Q: The target is an FCP1 homology domain-containing protein from Flavobacteriaceae: MHKTVQNIILGRNKLCLLDLDHTLIYGSYAPTEKTELLFEHSQYLKVYKRPFVEEFIDFLNHFYTHIIVYTTAKKDYANRICNDLGIHALKILTRQDCKQKNNTYYKMFKSEWAKTYNSIHIVDDSPNVWLDTEYYDKQITFVVPKEFRGEADDMELLKLKELIKNIQILSKKVRLHSLLLHGIIP

The starting nanobody, numbered sequentially, is: QVQLVESGGGSVQAGGSLRLSCAASGKTSSLKVMGWFRQAPGKEREGVAALFPSSGNTYYADSVKGRFTVSLDNAKNTVYLQMNSLKPEDTALYYCAADDSPPGRRFEAYNYDYWGQGTQVTVSA

The predicted pose of the binder on its target:
Amino acid sequence: MHKTVQNIILGRNKLCLLDLDHTLIYGSYAPTEKTELLFEHSQYLKVYKRPFVEEFIDFLNHFYTHIIVYTTAKKDYANRICNDLGIHALKILTRQDCKQKNNTYYKMFKSEWAKTYNSIHIVDDSPNVWLDTEYYDKQITFVVPKEFRGEADDMELLKLKELIKNIQILSKKVRLHSLLLHGIIP
Amino acid sequence: QVQLVESGGGSVQAGGSLRLSCAASGKTSSLKVMGWFRQAPGKEREGVAALFPSSGNTYYADSVKGRFTVSLDNAKNTVYLQMNSLKPEDTALYYCAADDSPPGRRFEAYNYDYWGQGTQVTVSA
Repeated sequence: MHKTVQNIILGRNKLCLLDLDHTLIYGSYAPTEKTELLFEHSQYLKVYKRPFVEEFIDFLNHFYTHIIVYTTAKKDYANRICNDLGIHALKILTRQDCKQKNNTYYKMFKSEWAKTYNSIHIVDDSPNVWLDTEYYDKQITFVVPKEFRGEADDMELLKLKELIKNIQILSKKVRLHSLLLHGIIP
Repeated sequence: QVQLVESGGGSVQAGGSLRLSCAASGKTSSLKVMGWFRQAPGKEREGVAALFPSSGNTYYADSVKGRFTVSLDNAKNTVYLQMNSLKPEDTALYYCAADDSPPGRRFEAYNYDYWGQGTQVTVSA
């Protein structure tokens, strides 16, 4: 069995397109404490971690071939978050990388990602901000957490981790069945 | 490099009106969005209205649509918030905010770099 067939079965060329605000963290001006603090951006703006975010990031760093962060946040803010959370991002795309249309920013899916990766997960609480994804529905899976706003009892990232694992298990079964059906493997 | 100073706050009975002003000074030509936020004691700072100077487009939170109007006087570098049909739930400290780039989420306070000190609006039943 060639390395190409093994990579298909195991799904080794996996890309995570990862959001920040409301997915992993929440920037709050409220005077009362929310969940665990990541950092104070200013005297008034505090950035809070979503519960279990470190476990989730560790999982993402090992599960995917590459992580690309794609956020509508400004560059310095996004870089600080990625650094403080320990995200091993191949690239960090920020507000200046988004397309503006009618005073709304959109995230543009890039065709070279579809050429490079055989499985692409978009982890974002706002899937409707993504453009140019409709032609790649066999490769793209949207993994959509609930919007995070600082709730200390939020369990969403644990659910998302299990969801991602289940997507891979099902994908492996489907790929193996196809390979067996077409006589590529015994 | 941008300073924002609010004025026009005060006390009013429900059903009344107030007009807030926000005078901008400094490097104001760089501003791509201007708006109003409000914060009640112990609560999150929430977006109320946003205006984009280049297009003149305005956006409003659902709770104020039809009652509040944001406008800009370019000659004075002043943004206004006309508040009509005021309700006790409009009671809050109102902040002027601005940024040199349009935000992805226009009503999230973490997207704005420039802030005024705030002006109090109190609406009594």

A: Every structure and binding outcome here is a prediction from modelled complexes, not a measurement.

Q: In the first trial, does G104I make the nanobody a weaker binder?

A: Yes, it is predicted to be far weaker. Binder Gly104, in CDR3, only grazes target Thr72 and Tyr105, yet isoleucine leaves no reliable docking. The loop may need glycine's small size or backbone freedom.

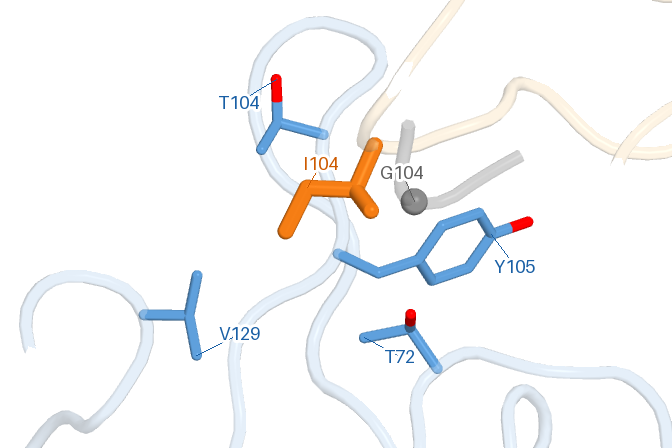
G104I near target Thr72 and Tyr105, with the old side chain gray, the new one orange and target residues blue. Here and below, any dashes link polar atoms that lie close in one sampled model; the discussion ignores those that don't recur across predictions.

Q: Would S101F with N111E bind better or worse than the baseline?

A: Much worse, by prediction. Both original CDR3 residues hydrogen-bond to target Arg95, and the variant has no dependable pose. Phenylalanine cannot replace serine's hydroxyl, but the effects of the two changes are entangled.

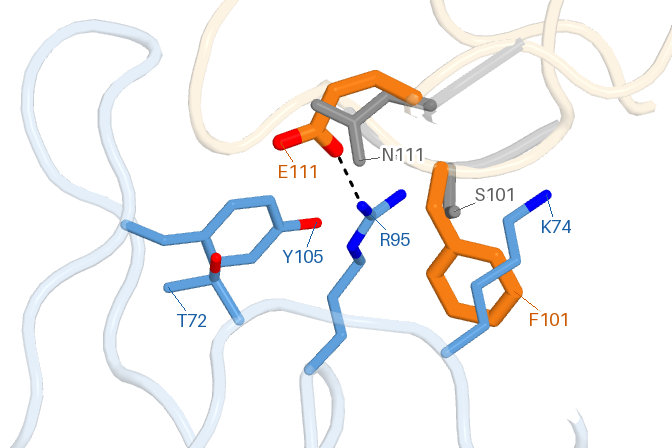
S101F and N111E with target Thr72, Lys74, Arg95 and Tyr105.

Q: Y110G would impair recognition of the target. True?

A: True, severely so in the model. Binder Tyr110, in CDR3, rests against target Asp21, His22, Gly27 and Leu45 and hydrogen-bonds to His22. Glycine presumably leaves that space empty, and no convincing complex forms.

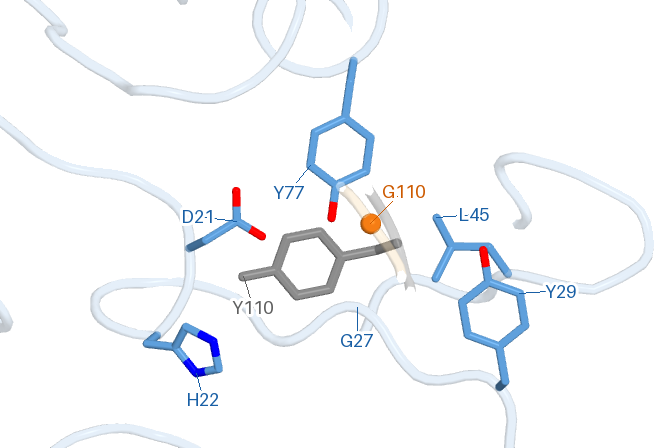
Y110G with target Asp21, His22, Gly27 and Leu45.

Q: Say we put in Y110R. Gain, loss or no real difference?

A: A large predicted loss, with the placement uncertain. Arginine is long and could pair with target Asp21, but apparently cannot stand in for the flat ring.

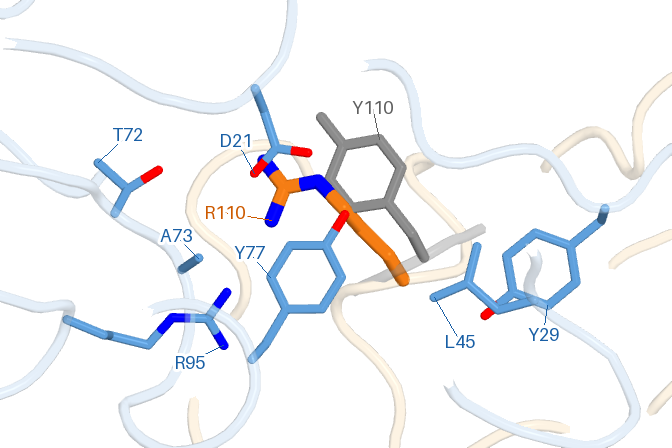
Y110R with target Asp21, Tyr29, Leu45 and Tyr77.

Q: Would R106S plus Y112I, both in CDR3, be a gain or a loss?

A: A heavy loss is predicted. Binder Arg106 hydrogen-bonds to target Thr104 and the Asn103 backbone, while binder Tyr112 just brushes target Tyr29. The variant finds no settled position. Serine may lack the reach, though neither change is isolated.

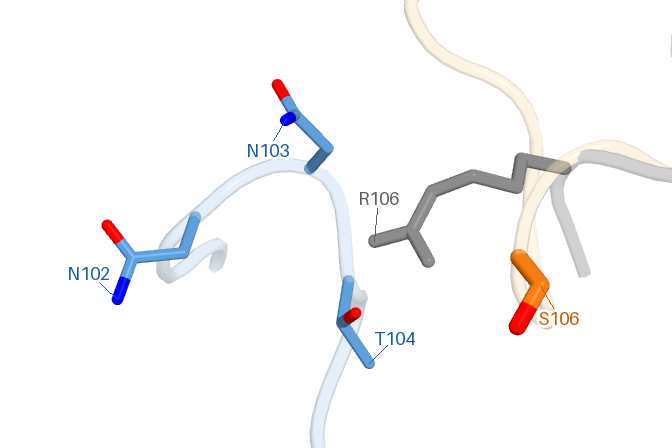
R106S with target Asn102, Asn103 and Thr104.

Q: Is E108D with Y110A a downgrade from the baseline?

A: Yes, a steep predicted downgrade, without a trustworthy pose. Binder Glu108, in CDR3, forms a salt bridge with target Arg149 while lying near the like-charged Glu147. Aspartate shortens its reach, but losing the binder's Tyr110 ring could be enough alone.

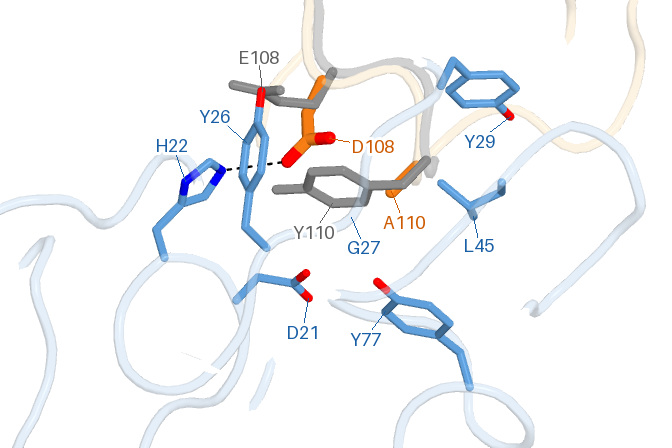
Y110A and E108D with target Asp21, His22, Tyr26 and Leu45.

Q: Does P103F with Y110E weaken binding?

A: Yes, greatly, as modelled, and no clear arrangement emerges. Binder Pro103, in CDR3, lightly touches target Arg95, Asn103 and Tyr105. Phenylalanine could reshape the loop, while glutamate replaces the binder's Tyr110 ring with a charge that target Asp21 might repel.

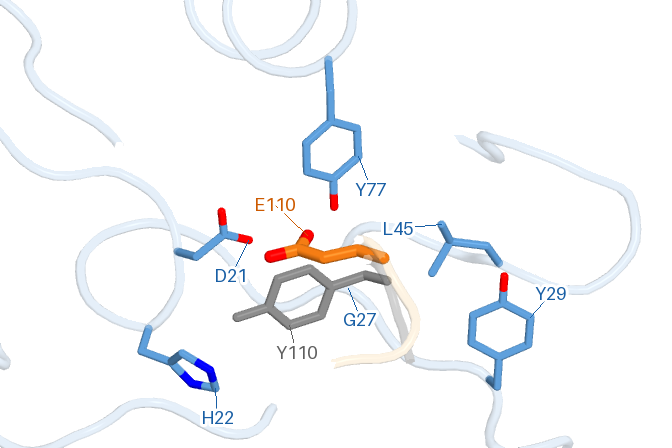
Y110E, laid onto the earlier design's pose, with target Asp21, His22, Gly27 and Leu45.

Q: Does S55H with R106N bind better or worse?

A: Far worse, the prediction says. Binder Ser55, in CDR2, hydrogen-bonds to target Asn103, whose backbone binder Arg106 also holds. Altering both may loosen that shared grip, but the docking is too uncertain to tell.

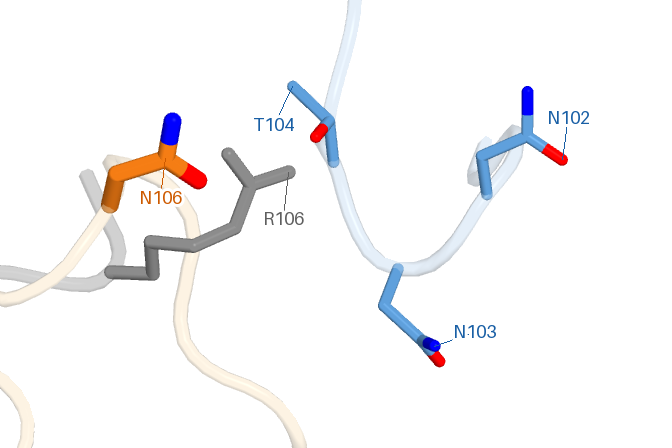
R106N with target Asn102, Asn103 and Thr104.

Q: R105S would impair recognition. True?

A: True, the predicted damage is large. Binder Arg105, in CDR3, lies against target His22, hydrogen-bonds to Ser126 and forms salt bridges with Asp125 and Glu147. Serine makes no lasting contact, and binder Tyr110 loses hold of target His22 and Gly27. A new salt bridge from framework Glu44 to target Lys34 does not compensate. This acidic patch seems to need a long, positive side chain.

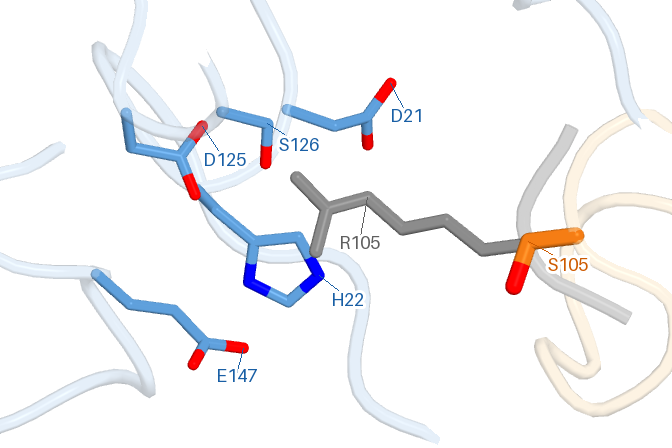
R105S with target His22, Asp125, Ser126 and Glu147.

Q: Say we introduce D99H and R106K. Gain, loss or neither?

A: A major computed loss, with no reliable pose. Histidine removes the negative charge that pairs binder Asp99, in CDR3, with target Lys74 and Arg95. Lysine keeps binder Arg106's charge but not its hydrogen-bonding geometry. Either could matter.

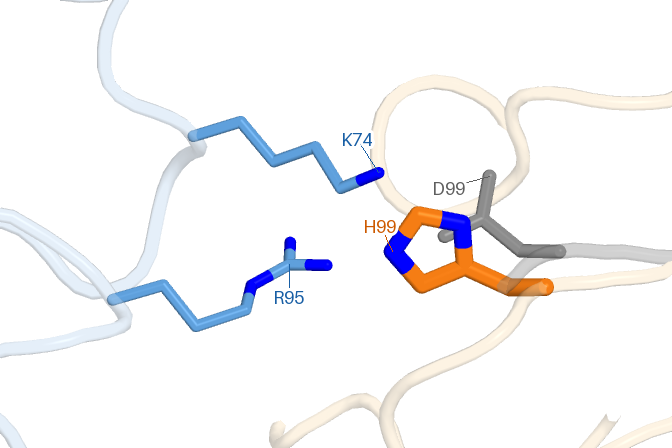
D99H with target Lys74 and Arg95.

Q: Would P102I with N111W be a gain or a loss?

A: A large loss in the model, which cannot place the binder firmly. Binder Pro102, in CDR3, nestles against target Gln100 and Tyr105, and its backbone hydrogen-bonds to the latter. Isoleucine might crowd that spot, or tryptophan might be too bulky where binder Asn111 meets target Arg95.

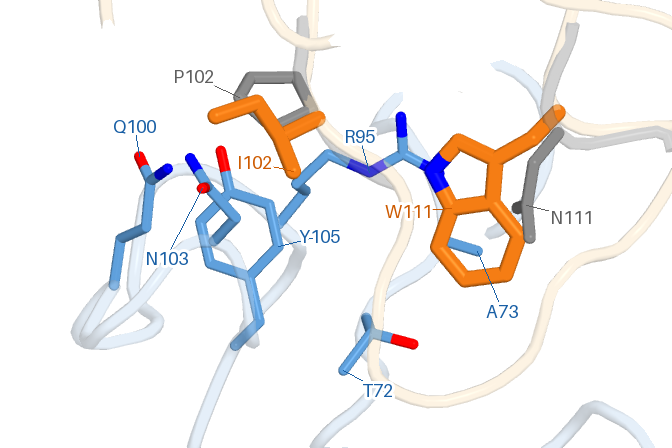
P102I and N111W, laid onto the earlier design's pose, with target Arg95, Gln100 and Tyr105.

Q: Is P102V alone a downgrade?

A: No, a predicted upgrade, and it becomes the baseline. Valine still sits against target Gln100 and Tyr105 and adds Asn103, although the backbone hydrogen bond goes. A compact branched side chain seems to fill this surface better than proline.

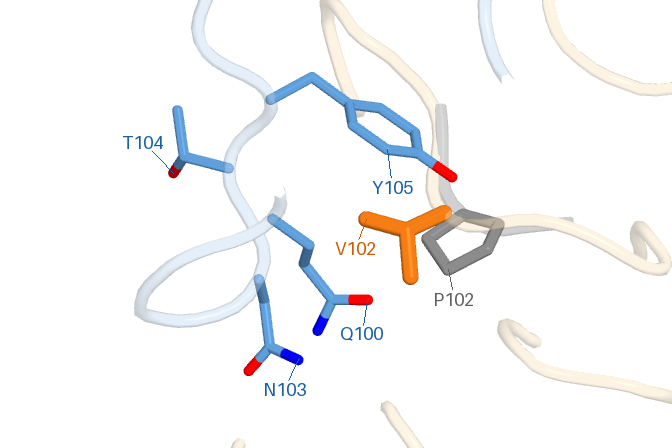
P102V with target Gln100, Asn103, Thr104 and Tyr105.

Q: Do P103S and E108Q make this baseline a weaker binder?

A: Yes, much weaker by prediction, with no convincing docking. Glutamine eases repulsion from target Glu147 but forfeits the salt bridge to Arg149. Binder Pro103 has little target contact, so serine may act by loosening the loop. Their shares are unknown.

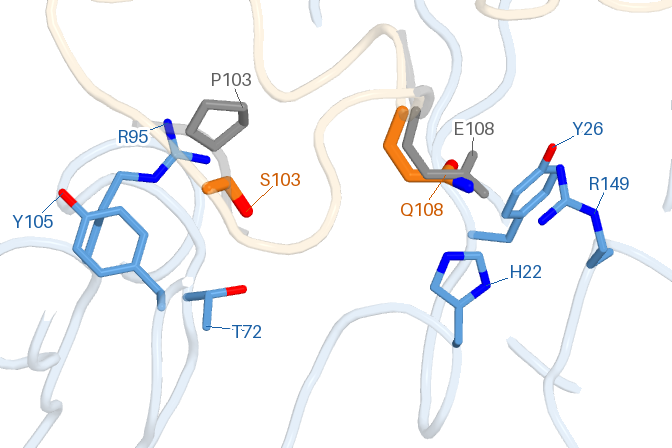
E108Q and P103S, laid onto the earlier design's pose, with target Arg95, Tyr105 and Arg149.

Q: Does K32E with N111E bind better or worse than the baseline?

A: Better, as computed, and both changes are carried forward. At binder position 111, a hydrogen bond to target Arg95 becomes a salt bridge, and binder Val102's backbone now hydrogen-bonds to target Tyr105. Binder position 32, in CDR1, has no steady contact either way. Charge pairing is a plausible cause, though not isolated. The result also casts suspicion on S101F in the second trial.

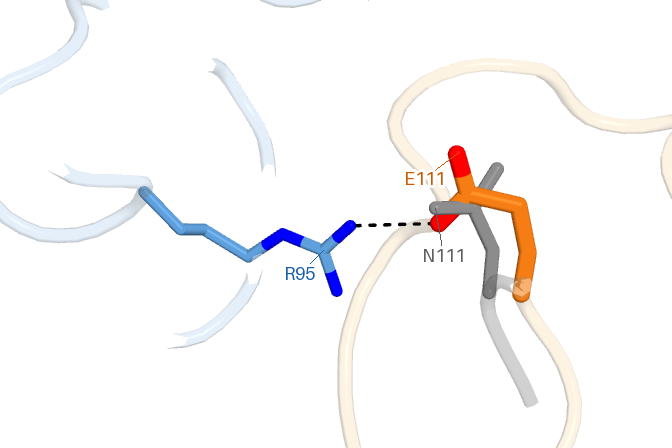
N111E with target Arg95.

Q: Y110V would impair recognition. True?

A: True, the model shows a sharp decline. Valine touches target Leu45 and Tyr77 but gives up Asp21, His22 and Gly27, even as binder Glu44 picks up target Lys34. A small hydrophobic side chain apparently cannot span the tyrosine's site.

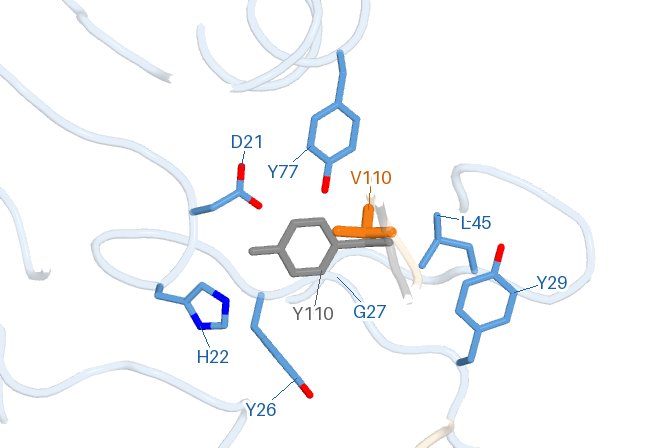
Y110V with target Asp21, His22, Gly27, Leu45 and Tyr77.

Q: Say we make N57D, in CDR2. Gain, loss or neither?

A: A predicted gain, so it joins the baseline. Aspartate keeps the hydrogen bond to target Asn103, while binder Arg106 loses its bond to target Thr104. A charged acceptor may hold the target's amide more firmly, but the contacts do not clearly explain the gain.

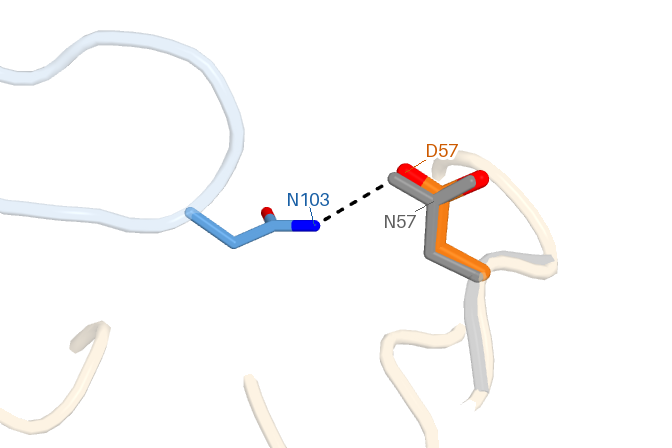
N57D with target Asn103.

Q: Would F52L with Y59I, also in CDR2, be a gain or a loss?

A: A large predicted loss. Leucine still touches target Asn103, as phenylalanine does, but isoleucine loses binder Tyr59's packing and hydrogen bond there. Contacts also shift elsewhere, with binder Glu44 losing its hydrogen bond to the target Tyr29 backbone. The missing tyrosine is the likelier cause, though it is not tested alone.

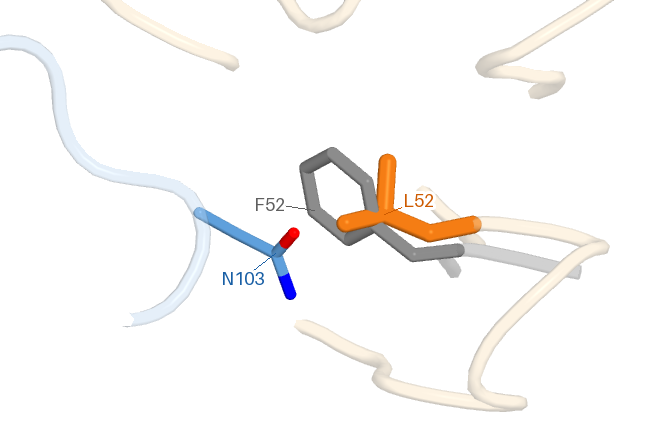
F52L with target Asn103.

Q: Which design is best overall?

A: The one carrying K32E, N57D, P102V and N111E, predicted to bind far better than the start, with a confidently modelled interface: QVQLVESGGGSVQAGGSLRLSCAASGKTSSLEVMGWFRQAPGKEREGVAALFPSSGDTYYADSVKGRFTVSLDNAKNTVYLQMNSLKPEDTALYYCAADDSVPGRRFEAYEYDYWGQGTQVTVSA

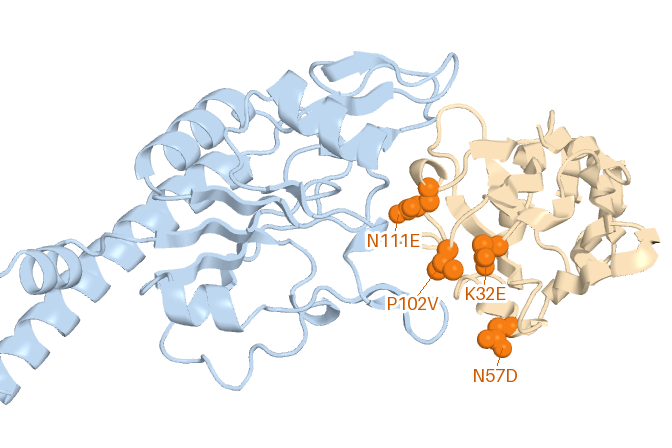
The final complex, with the target pale blue, the binder pale orange and changed side chains as orange spheres.

Q: What does this target want from a binder?

A: The predictions favor a CDR3 with tyrosine at 110, against target His22 and Leu45, and arginine at 105, facing target Asp125 and Glu147. They favor glycine at binder position 104 and compact valine at 102, beside target Gln100 and Tyr105.

Acidic side chains appear to suit the target's basic ones: binder Asp99 and Asp113 pair with target Lys74, binder Glu111 with target Arg95, and binder Glu108 with target Arg149, though none is tested alone. Target Asn103 is held by binder Phe52, Asp57, Tyr59 and Arg106. Framework Gln39, Glu44, Arg45 and Trp115, never varied, gather around target Tyr29.

The predictions argue most directly against replacing binder Tyr110, shortening Arg105 or adding bulk at Gly104. Paired changes also counsel caution at binder Tyr59, Ser101, Pro103 and Arg106.